The surface covered by the binder is a broad, largely nonpolar patch, formed by several helices and the strands beside them, on a glutamate/phenylalanine/leucine/valine/L-tryptophan dehydrogenase C-terminal domain-containing protein. The binder is a 63-residue miniprotein with two helices joined by a loop.

Target sequence: MITREITKMLFDKTVTIAIQGFGNVGSVAAKVLSDFNFKIVAVSDYYGGVYSPDGLDVNHLIEHVEKENTVSTYPKGDKISNKELLELDVDLLIPAAVESVIHSGNADEIKANVVVEAANAPITYEADKVLNERGITIVPDILANAGGVVVSYFEWVQGL

Starting binder sequence: DLRALLIRLVYYLMQKAGLLLSLEEAKGSPHYEEIKRFLERELRKTDREIERVMREIAEEKRQ

Backbone model:
């Protein structure tokens, strides 16, 4: 109940986030993060994305996607390409859809301070080296380890 | 420092997102109630870690 007020008090500025991908992973991540007064400024899917520097209403966006099956038709904010999203000047960039979306061709253009992996191998080996050399922190994909593997393990151990 | 604590906070928030997704996926399992109890216990642990990190951030800012 105190998360939004405490987050505002703890950080002198609002932390900004861009999420590449708004399927199951991207939308749940956006929901959890938005409860902590992090500002989700951009999201995208295969068809494109939306950007609002003042922040997106994640619940409204989720409702839109339930009806329209894409974020690209969302009526608020500005349209943004996936390429433009990856290159936004944000605190956190979360690749949450496809492998190798960050690669040697664009690793030098990443402006985020922290890249949080939420997809299978979203950063190529070569790009990882470039980002590390640039002092950008990469948080590895914890989502695959925290839940999906655990559920599969229980099913296998119990003879499912 | 505050940057390291922010990264730890984000780590646990992503862990929470993963556990919530797993809870939804488990609904199709014949062992759903058992898996649910396990995941809910892990969620409570994750929430406690988030609270601890938030306190550490508050303490760090007072310095």
């Amino acid at each position: 109940m105190i998360t939004r007020e405490i987050t505002k008090m703890l950080f002198d500025k609002t932390v900004t986030i861009a999420i590449q991908g708004f399927g199951n992973v991207g939308s749940v991540a956006a929901k959890v993060l938005s409860d902590f007064n992090f500002k989700i400024v951009a999201v995208s899917d295969y068809y494109g994305g939306v950007y609002s520097p003042d922040g997106l209403d994640v619940n409204h966006l989720i409702e839109h996607v339930e009806k329209e099956n894409t974020v690209s038709t969302y009526p608020k904010g500005d349209k943004i390409s996936n390429k433009e999203l990856l290159e936004l000047d944000v605190d956190l960039l979360i690749p949450a859809a496809v492998e190798s979306v960050i690669h040697s061709g664009n690793a030098d253009e990443i402006k985020a301070n922290v890249v949080v992996e939420a997809a299978n191998a979203p950063i190529t080996y070569e790009a990882d080296k470039v980002l590390n050399e640039r002092g950008i922190t990469i948080v590895p994909d914890i989502l695959a380890n925290a839940g999906g593997v655990v559920v599969s393990y229980f099913e296998w151990v119990q003879g499912l | 420092d505050l940057r390291a604590l922010l990264i730890r906070l984000v780590y646990y928030l992503m862990q929470k997102a993963g556990l919530l997704l797993s809870l939804e996926e488990a609904k199709g399992s014949p062992h759903y109630e058992e898996i649910k109890r396990f995941l809910e216990r892990e969620l409570r642990k994750t929430d406690r870690e988030i609270e601890r990190v938030m306190r550490e951030i508050a303490e760090e800012k007072r310095q």

All structures, and all judgments of whether binding rises, falls or holds, are computed rather than measured. Each variant is built on and compared with the baseline, the best design so far. Changes are always to the binder, and target residues are identified as such.

The first variant changes Arg3 to Phe, Leu6 to Ala and Leu20 to Met, all in the first helix. Arg3 hydrogen-bonds to the target's Thr137 and Asn113 backbone, Leu6 packs against target Phe11, Val15 and Phe38, and Leu20 grazes target Val28 and Val32. As far as binding goes, the combination is predicted to be detrimental. Phe3 trades the hydrogen bonds for contact with target Val114, Met20 settles against the valines that Leu20 grazed, and Ala6 reaches only target Phe11. Lost packing at position 6 is a plausible cause, though the changes are not separated.

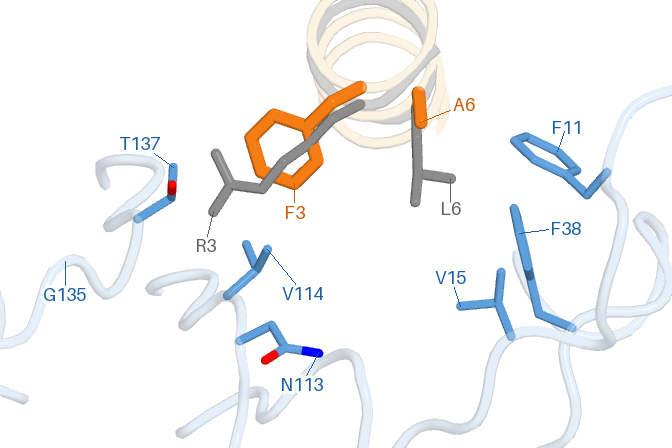
Arg3 to Phe and Leu6 to Ala near target Phe11, Val15, Phe38, Asn113 and Thr137, with old side chains gray, new ones orange and target residues blue. Here and below, any dashes link polar atoms that lie close in one sampled model; only those that persist from model to model count as bonds in the text.

Next, Phe38 of the binder's second helix, which lies against target Val150 and Phe154, becomes Tyr. The predicted effect is that binding gets neither stronger nor weaker. Tyr keeps the same partners, suggesting that the ring does the work and the hydroxyl adds little.

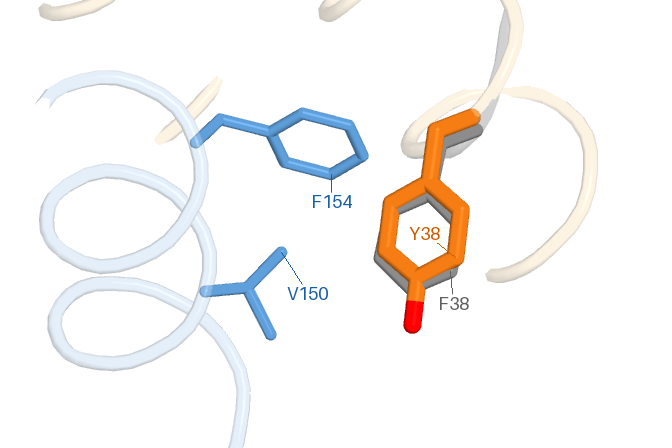
Binder Phe38 to Tyr, with target Val150 and Phe154.

Another variant combines Arg3 to Phe, Leu19 to Phe and Pro30 to Asn. Arg3 bonds to target Asn113 and Thr137, while Leu19 in the first helix and Pro30 in the loop have no lasting target contact. Under these changes, predicted binding is better, and all three enter the baseline. Phe3 packs against target Val114 and Thr137, binder Ile7 gains target Val114 and Val139, and Phe19 reaches target Ala146 and Val149. Asn30 makes no steady contact. Wider nonpolar coverage may explain the gain, but no single change can be credited.

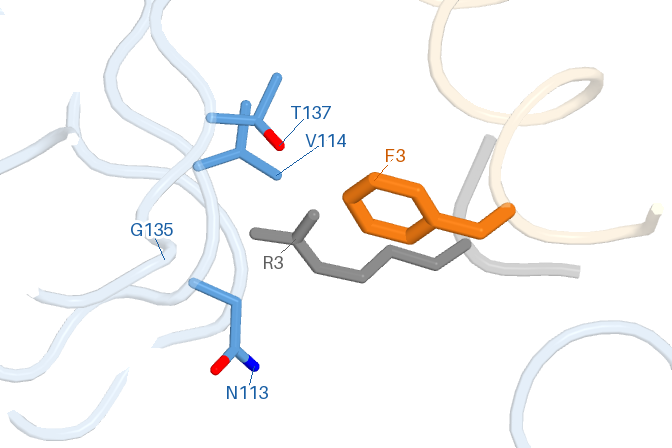
Arg3 to Phe, with target Asn113, Val114 and Thr137.

Leu21, late in the first helix and touching target Asn24 and Val25, is changed to Tyr. In the model, this appears detrimental to binding. Tyr touches the same residues, so the contacts do not explain the loss, although a rigid ring may fit less well than leucine.

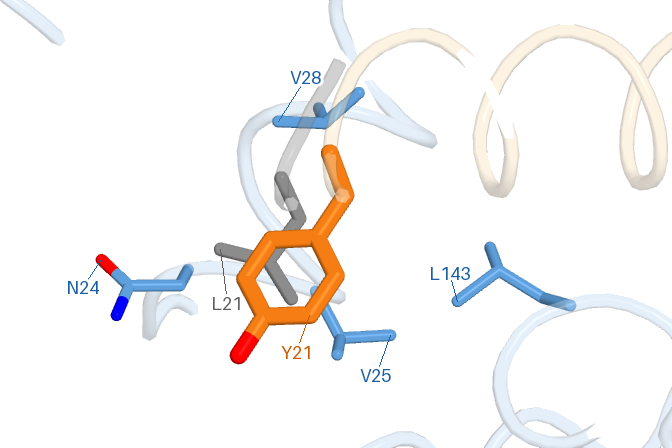
Leu21 to Tyr, with target Asn24, Val25, Val28 and Leu143.

Val10 to Met, Arg41 to Tyr and Lys61 to Phe are tried together. Val10 rests on target Val116, Arg41 brushes target Tyr153, and Lys61 hydrogen-bonds to the backbone of target Met9. Against the baseline, this variant is predicted to lose on binding by a wide margin. Met10 contacts target Leu33 and Leu92 instead, Tyr41 finds no steady partner, and Phe61 lies on target Leu10 without the hydrogen bond. Binder Leu9 and Met54 both lose target Phe36, perhaps because the longer side chain at position 10 shifts the helices.

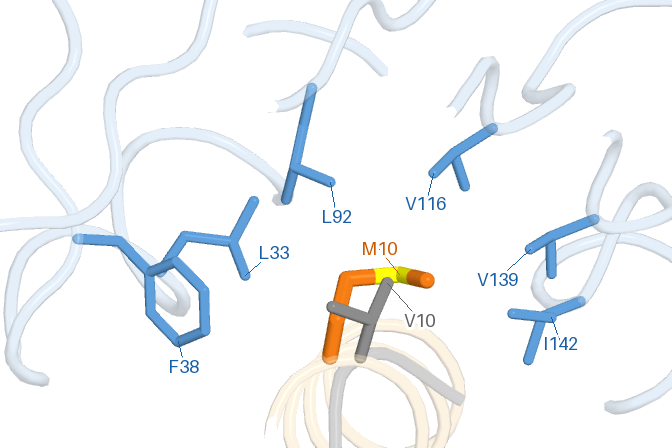
Val10 to Met, with target Leu33, Phe38, Leu92 and Val116.

Ala17, which sits against target Val28 and Val32, becomes Pro. Our model estimates that this diminishes binding. Pro keeps both partners and adds target Ala29, but it lacks the amide hydrogen that a helix needs, and strain in the first helix probably outweighs the extra contact.

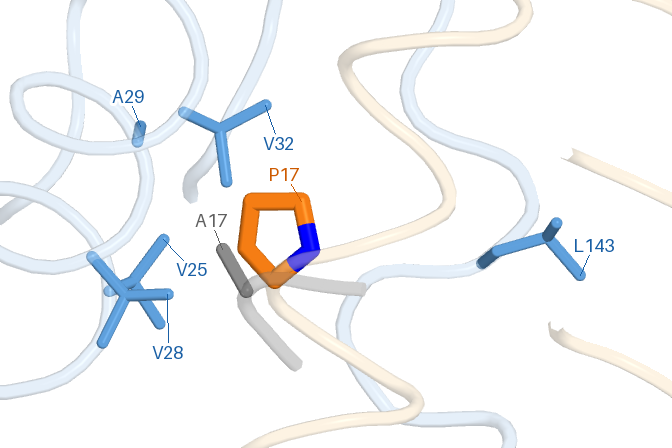
Ala17 to Pro, with target Val28, Ala29 and Val32.

Leu9, in the first helix against target Phe36 and Phe38, is changed to Trp. For binding to the target, the change is predicted to be neutral. Trp meets the same rings, so the site seems to have room for extra bulk without rewarding it.

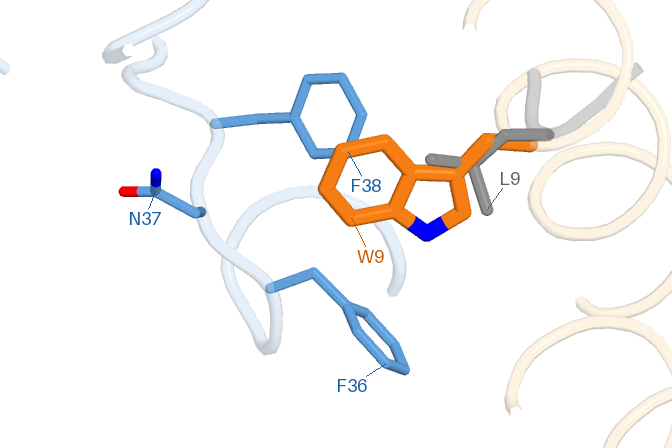
Leu9 to Trp, with target Phe36, Asn37 and Phe38.

Ala58, near the end of the second helix and without steady target contact, becomes Ile. The expected effect is that binding neither strengthens nor weakens. Ile also fails to engage the target consistently, which probably explains the tie.

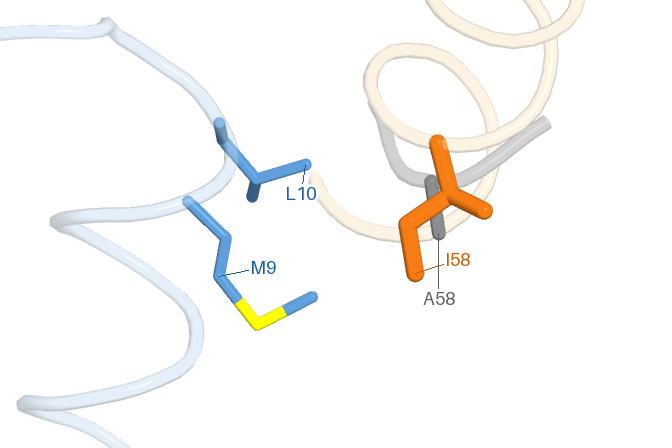
Ala58 to Ile, with target Met9 and Leu10.

The same Ala58 is then changed to Val. Under this change, modelled binding is essentially unaffected. Val finds no lasting partner either, so branched nonpolar side chains seem to offer little here, and Ala stays.

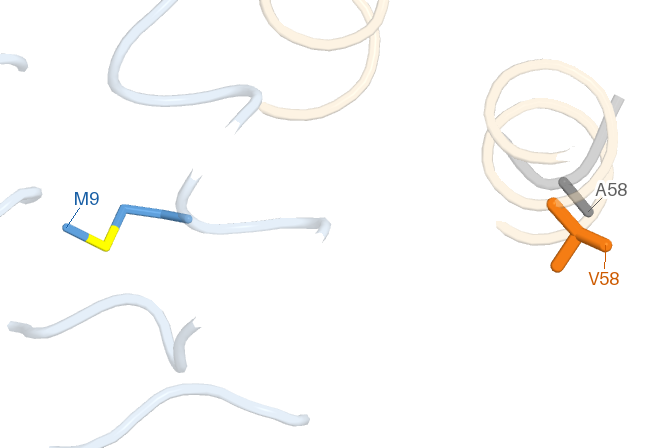
Ala58 to Val, with target Met9.

Tyr11, which packs against target Ile142 from the first helix, is changed to Glu. The change appears beneficial to predicted binding and is carried forward. Glu still touches Ile142, presumably through its methylene groups, and forms no salt bridge with the target. Elsewhere, binder Leu2, Phe3 and Ala17 gain target Phe11, Thr7 and Leu143, respectively, while Phe19 loses target Val149. Removing the ring may let the helix seat differently, but the local contact alone does not explain the gain.

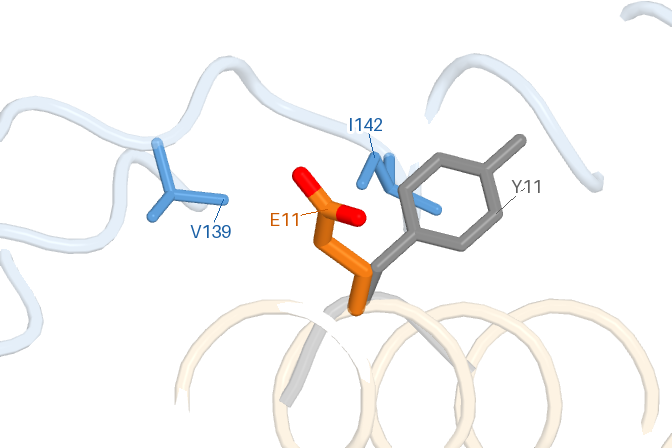
Tyr11 to Glu, with target Val139 and Ile142.

Met14 to Val, Ser22 to Gln and binder Phe38 to His come next, as one variant. Met14 reaches target Ala29, Val116 and Leu143, Ser22 skims target Gly147 and Val150, and Phe38 lies on target Val150 and Tyr153. Compared with the baseline, the variant is expected to lose heavily on binding. Val14 only grazes target Val116, and His38 keeps only target Val150. Gln22 hydrogen-bonds to the backbone of target Gly147 and touches its Gly148 and Val150. That bond probably cannot offset the lost nonpolar packing, though each change's share is unknown.

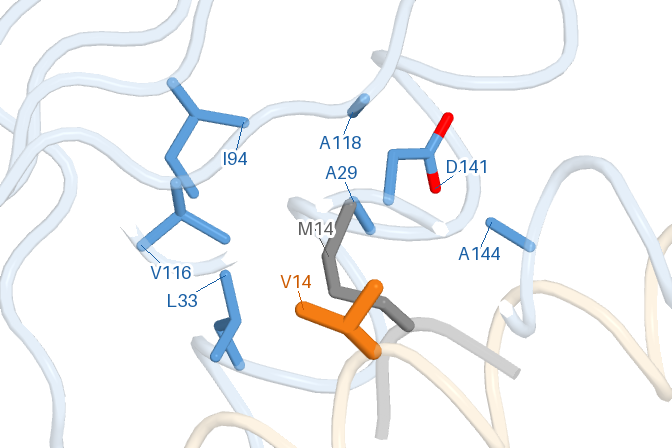
Met14 to Val, with target Ala29, Leu33, Ile94 and Val116.

Leu6, now in contact with target Leu10, Phe11 and Phe38, becomes Phe. Our model estimates that this boosts binding, and Phe6 joins the baseline. The ring lies among target Phe11, Val15, Phe38 and Leu92, while binder Ile7, Met14 and Leu21 gain target Thr137, Ile94 and Val28, respectively. A large, flat side chain likely fills this partly aromatic pocket better than leucine.

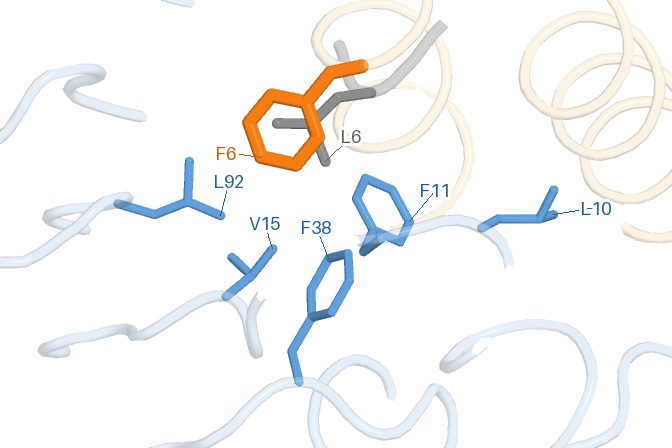
Leu6 to Phe, with target Leu10, Phe11, Val15, Phe38 and Leu92.

His31, in the loop and resting against target Gln158, is changed to Gln. As far as binding goes, the prediction is neutral. Gln forms a hydrogen bond with the same target residue, but such a bond may do little more than replace those both amides would make with water.

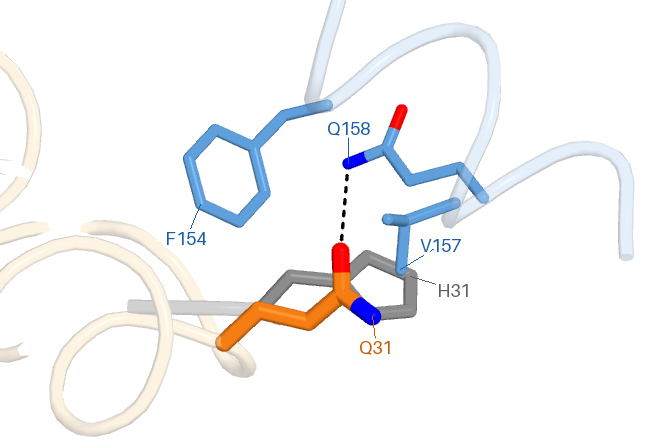
His31 to Gln, with target Phe154, Val157 and Gln158.

Ile50, which meets target Phe36 from the second helix, becomes Phe. The predicted effect is that binding gets weaker. The ring keeps that partner and adds none, while binder Met14 loses target Ile94. The added bulk may push the binder slightly out of position.

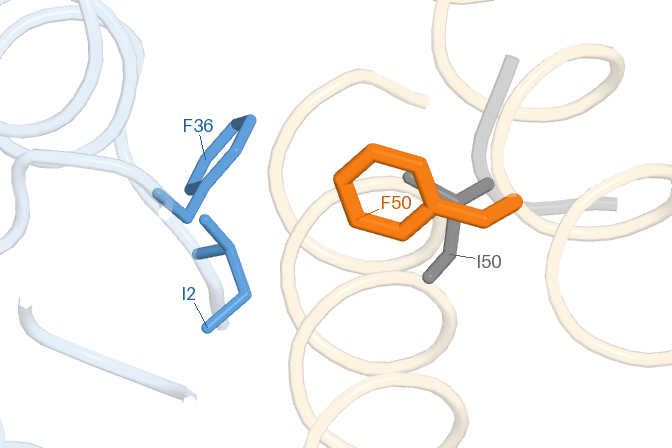
Ile50 to Phe, with target Ile2 and Phe36.

A further variant combines Val10 to Ala, Lys16 to Phe and Leu39 to Ala. These residues touch target Leu92, Val32 and Val150, respectively. Under these changes, predicted binding is much worse. Ala10 touches target Phe38 instead, Phe16 stays on target Val32, and Ala39 has no steady contact. Binder Phe6 also loses target Leu92, and Phe3 and Ile7 lose target Thr137. Trimming two nonpolar side chains plausibly loosens the interface, although neither is tested alone.

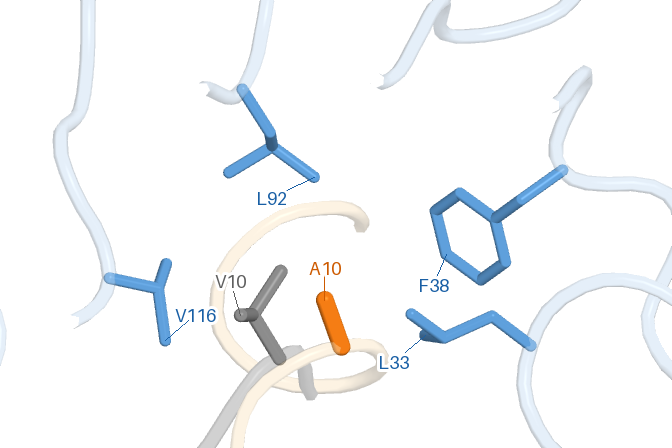
Val10 to Ala, with target Leu33, Phe38, Leu92 and Val116.

Phe6, seated among target Phe11, Val15, Phe38 and Leu92, is changed to Met. This appears detrimental to binding in the model. Met retains only Leu92, and binder Met14 loses target Ile94. A slender, flexible chain apparently fills the pocket less well than the ring.

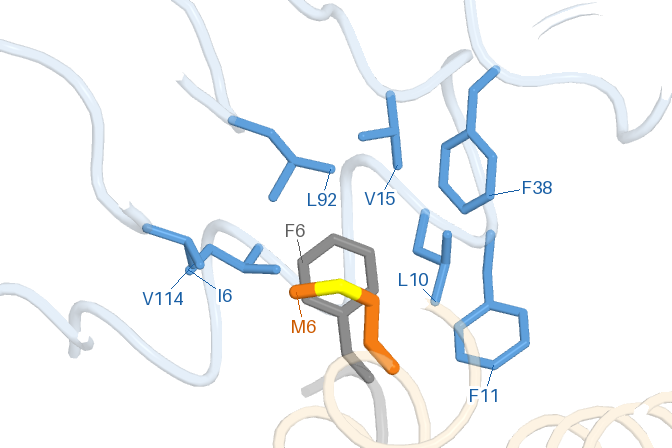
Phe6 to Met, with target Phe11, Val15, Phe38 and Leu92.

Lys61, near the binder's C terminus, becomes Ala. In the baseline it packs against target Leu10, hydrogen-bonds to that residue's backbone and forms a salt bridge with target Asp12. Against the baseline, the variant ties on computed binding. Ala merely touches target Met9, which suggests that the polar links at this helix end contribute little.

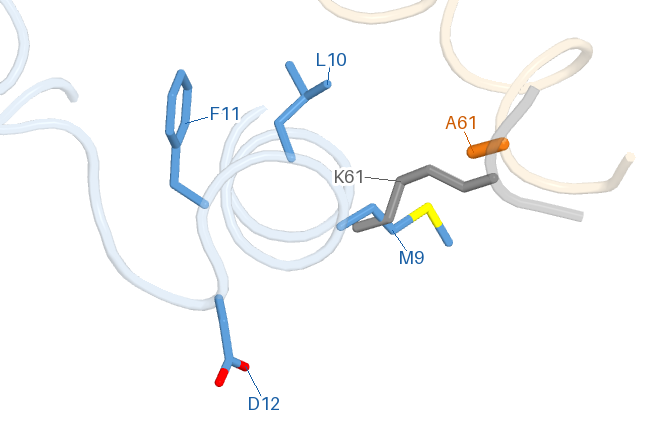
Lys61 to Ala, with target Met9, Leu10, Phe11 and Asp12.

Phe6 to Tyr, Glu34 to Tyr and Lys61 to Gln are made together. Phe6 occupies its nonpolar pocket, Glu34 in the second helix grazes target Tyr153 and Val157, and Lys61 engages target Leu10 and Asp12. Our model estimates that the combination diminishes binding. Tyr6 keeps target Leu92 but exchanges its other partners for target Ile6 and Leu10. Tyr34 only skims target Tyr153, and Gln61 touches target Phe11. Since position 61 tolerates Ala, a poor fit for the hydroxyl at position 6 is a reasonable but untested explanation.

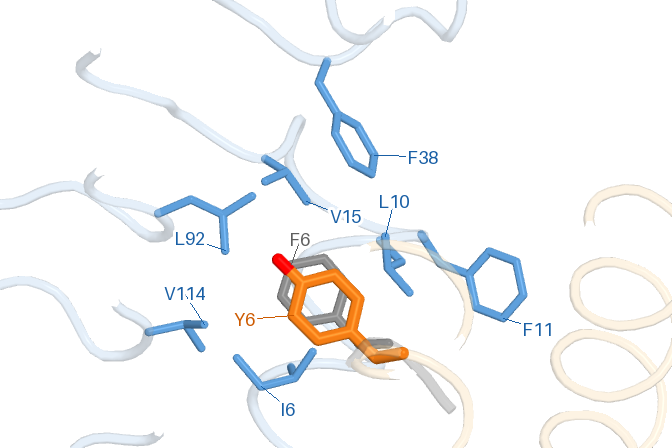
Phe6 to Tyr, with target Ile6, Leu10, Phe11, Val15, Phe38 and Leu92.

Phe3 to Tyr is combined with Ser22 to Ala and Glu34 to Ala. Phe3 lies on target Val114 and Thr137, Ser22 brushes target Gly147 and Val150, and Glu34 brushes target Tyr153 and Val157. For binding, the set is predicted to be neutral. Tyr3 packs against target Ile6 and hydrogen-bonds to target Thr137, Ala22 still grazes target Val150, and Ala34 has no steady contact. The threonine seems to accommodate the hydroxyl, and the trimmed side chains probably had little to lose.

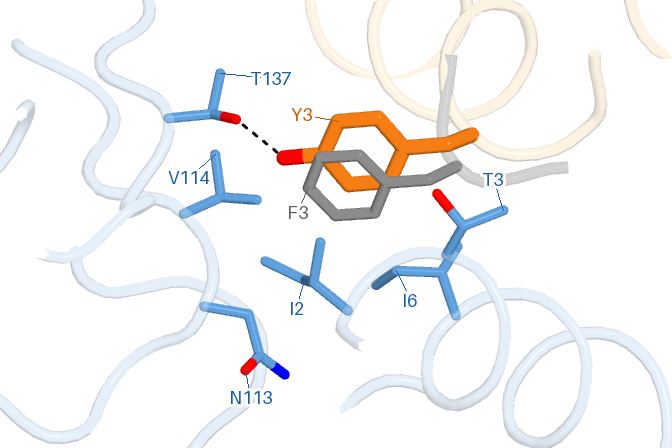
Phe3 to Tyr, with target Ile6, Val114 and Thr137.

The best design overall carries Arg3 to Phe, Leu6 to Phe, Tyr11 to Glu, Leu19 to Phe and Pro30 to Asn. It is predicted to bind far better than the starting design, and its interface is modelled with confidence.

Final binder sequence: DLFALFIRLVEYLMQKAGFLLSLEEAKGSNHYEEIKRFLERELRKTDREIERVMREIAEEKRQ

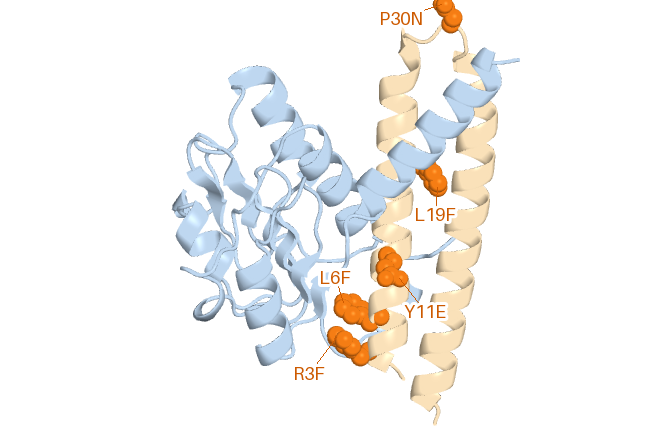
The whole final complex, with the target pale blue, the binder pale orange and side chains that differ from the start as orange spheres.

For this target, the predictions favor a closely fitted nonpolar face on the binder's first helix. Position 6 does best with Phe, set among target Phe11, Val15, Phe38 and Leu92. Ile7, Val10, Leu13, Met14, Ala17 and Leu21 continue that face, with the long Met14 reaching target Ala29, Ile94, Val116, Ile142 and Leu143. Position 11 prefers Glu to Tyr, and aromatic rings at 3 and 19 are favored as part of a group. On the second helix, Phe or Tyr at 38 and Leu at 39 cover target Val150, while Ile50 suits target Phe36. Positions 9, 31, 58 and 61 each tolerate some substitution, and adding or removing peripheral polar bonds changes little.

The predictions disfavor proline at 17, Met at 6, and aromatic rings at 21 or 50. With less certainty, because these changes come in groups, they also argue against Ala or Tyr at 6, enlarging or shrinking Val10, shortening Met14 or Leu39, and His at 38.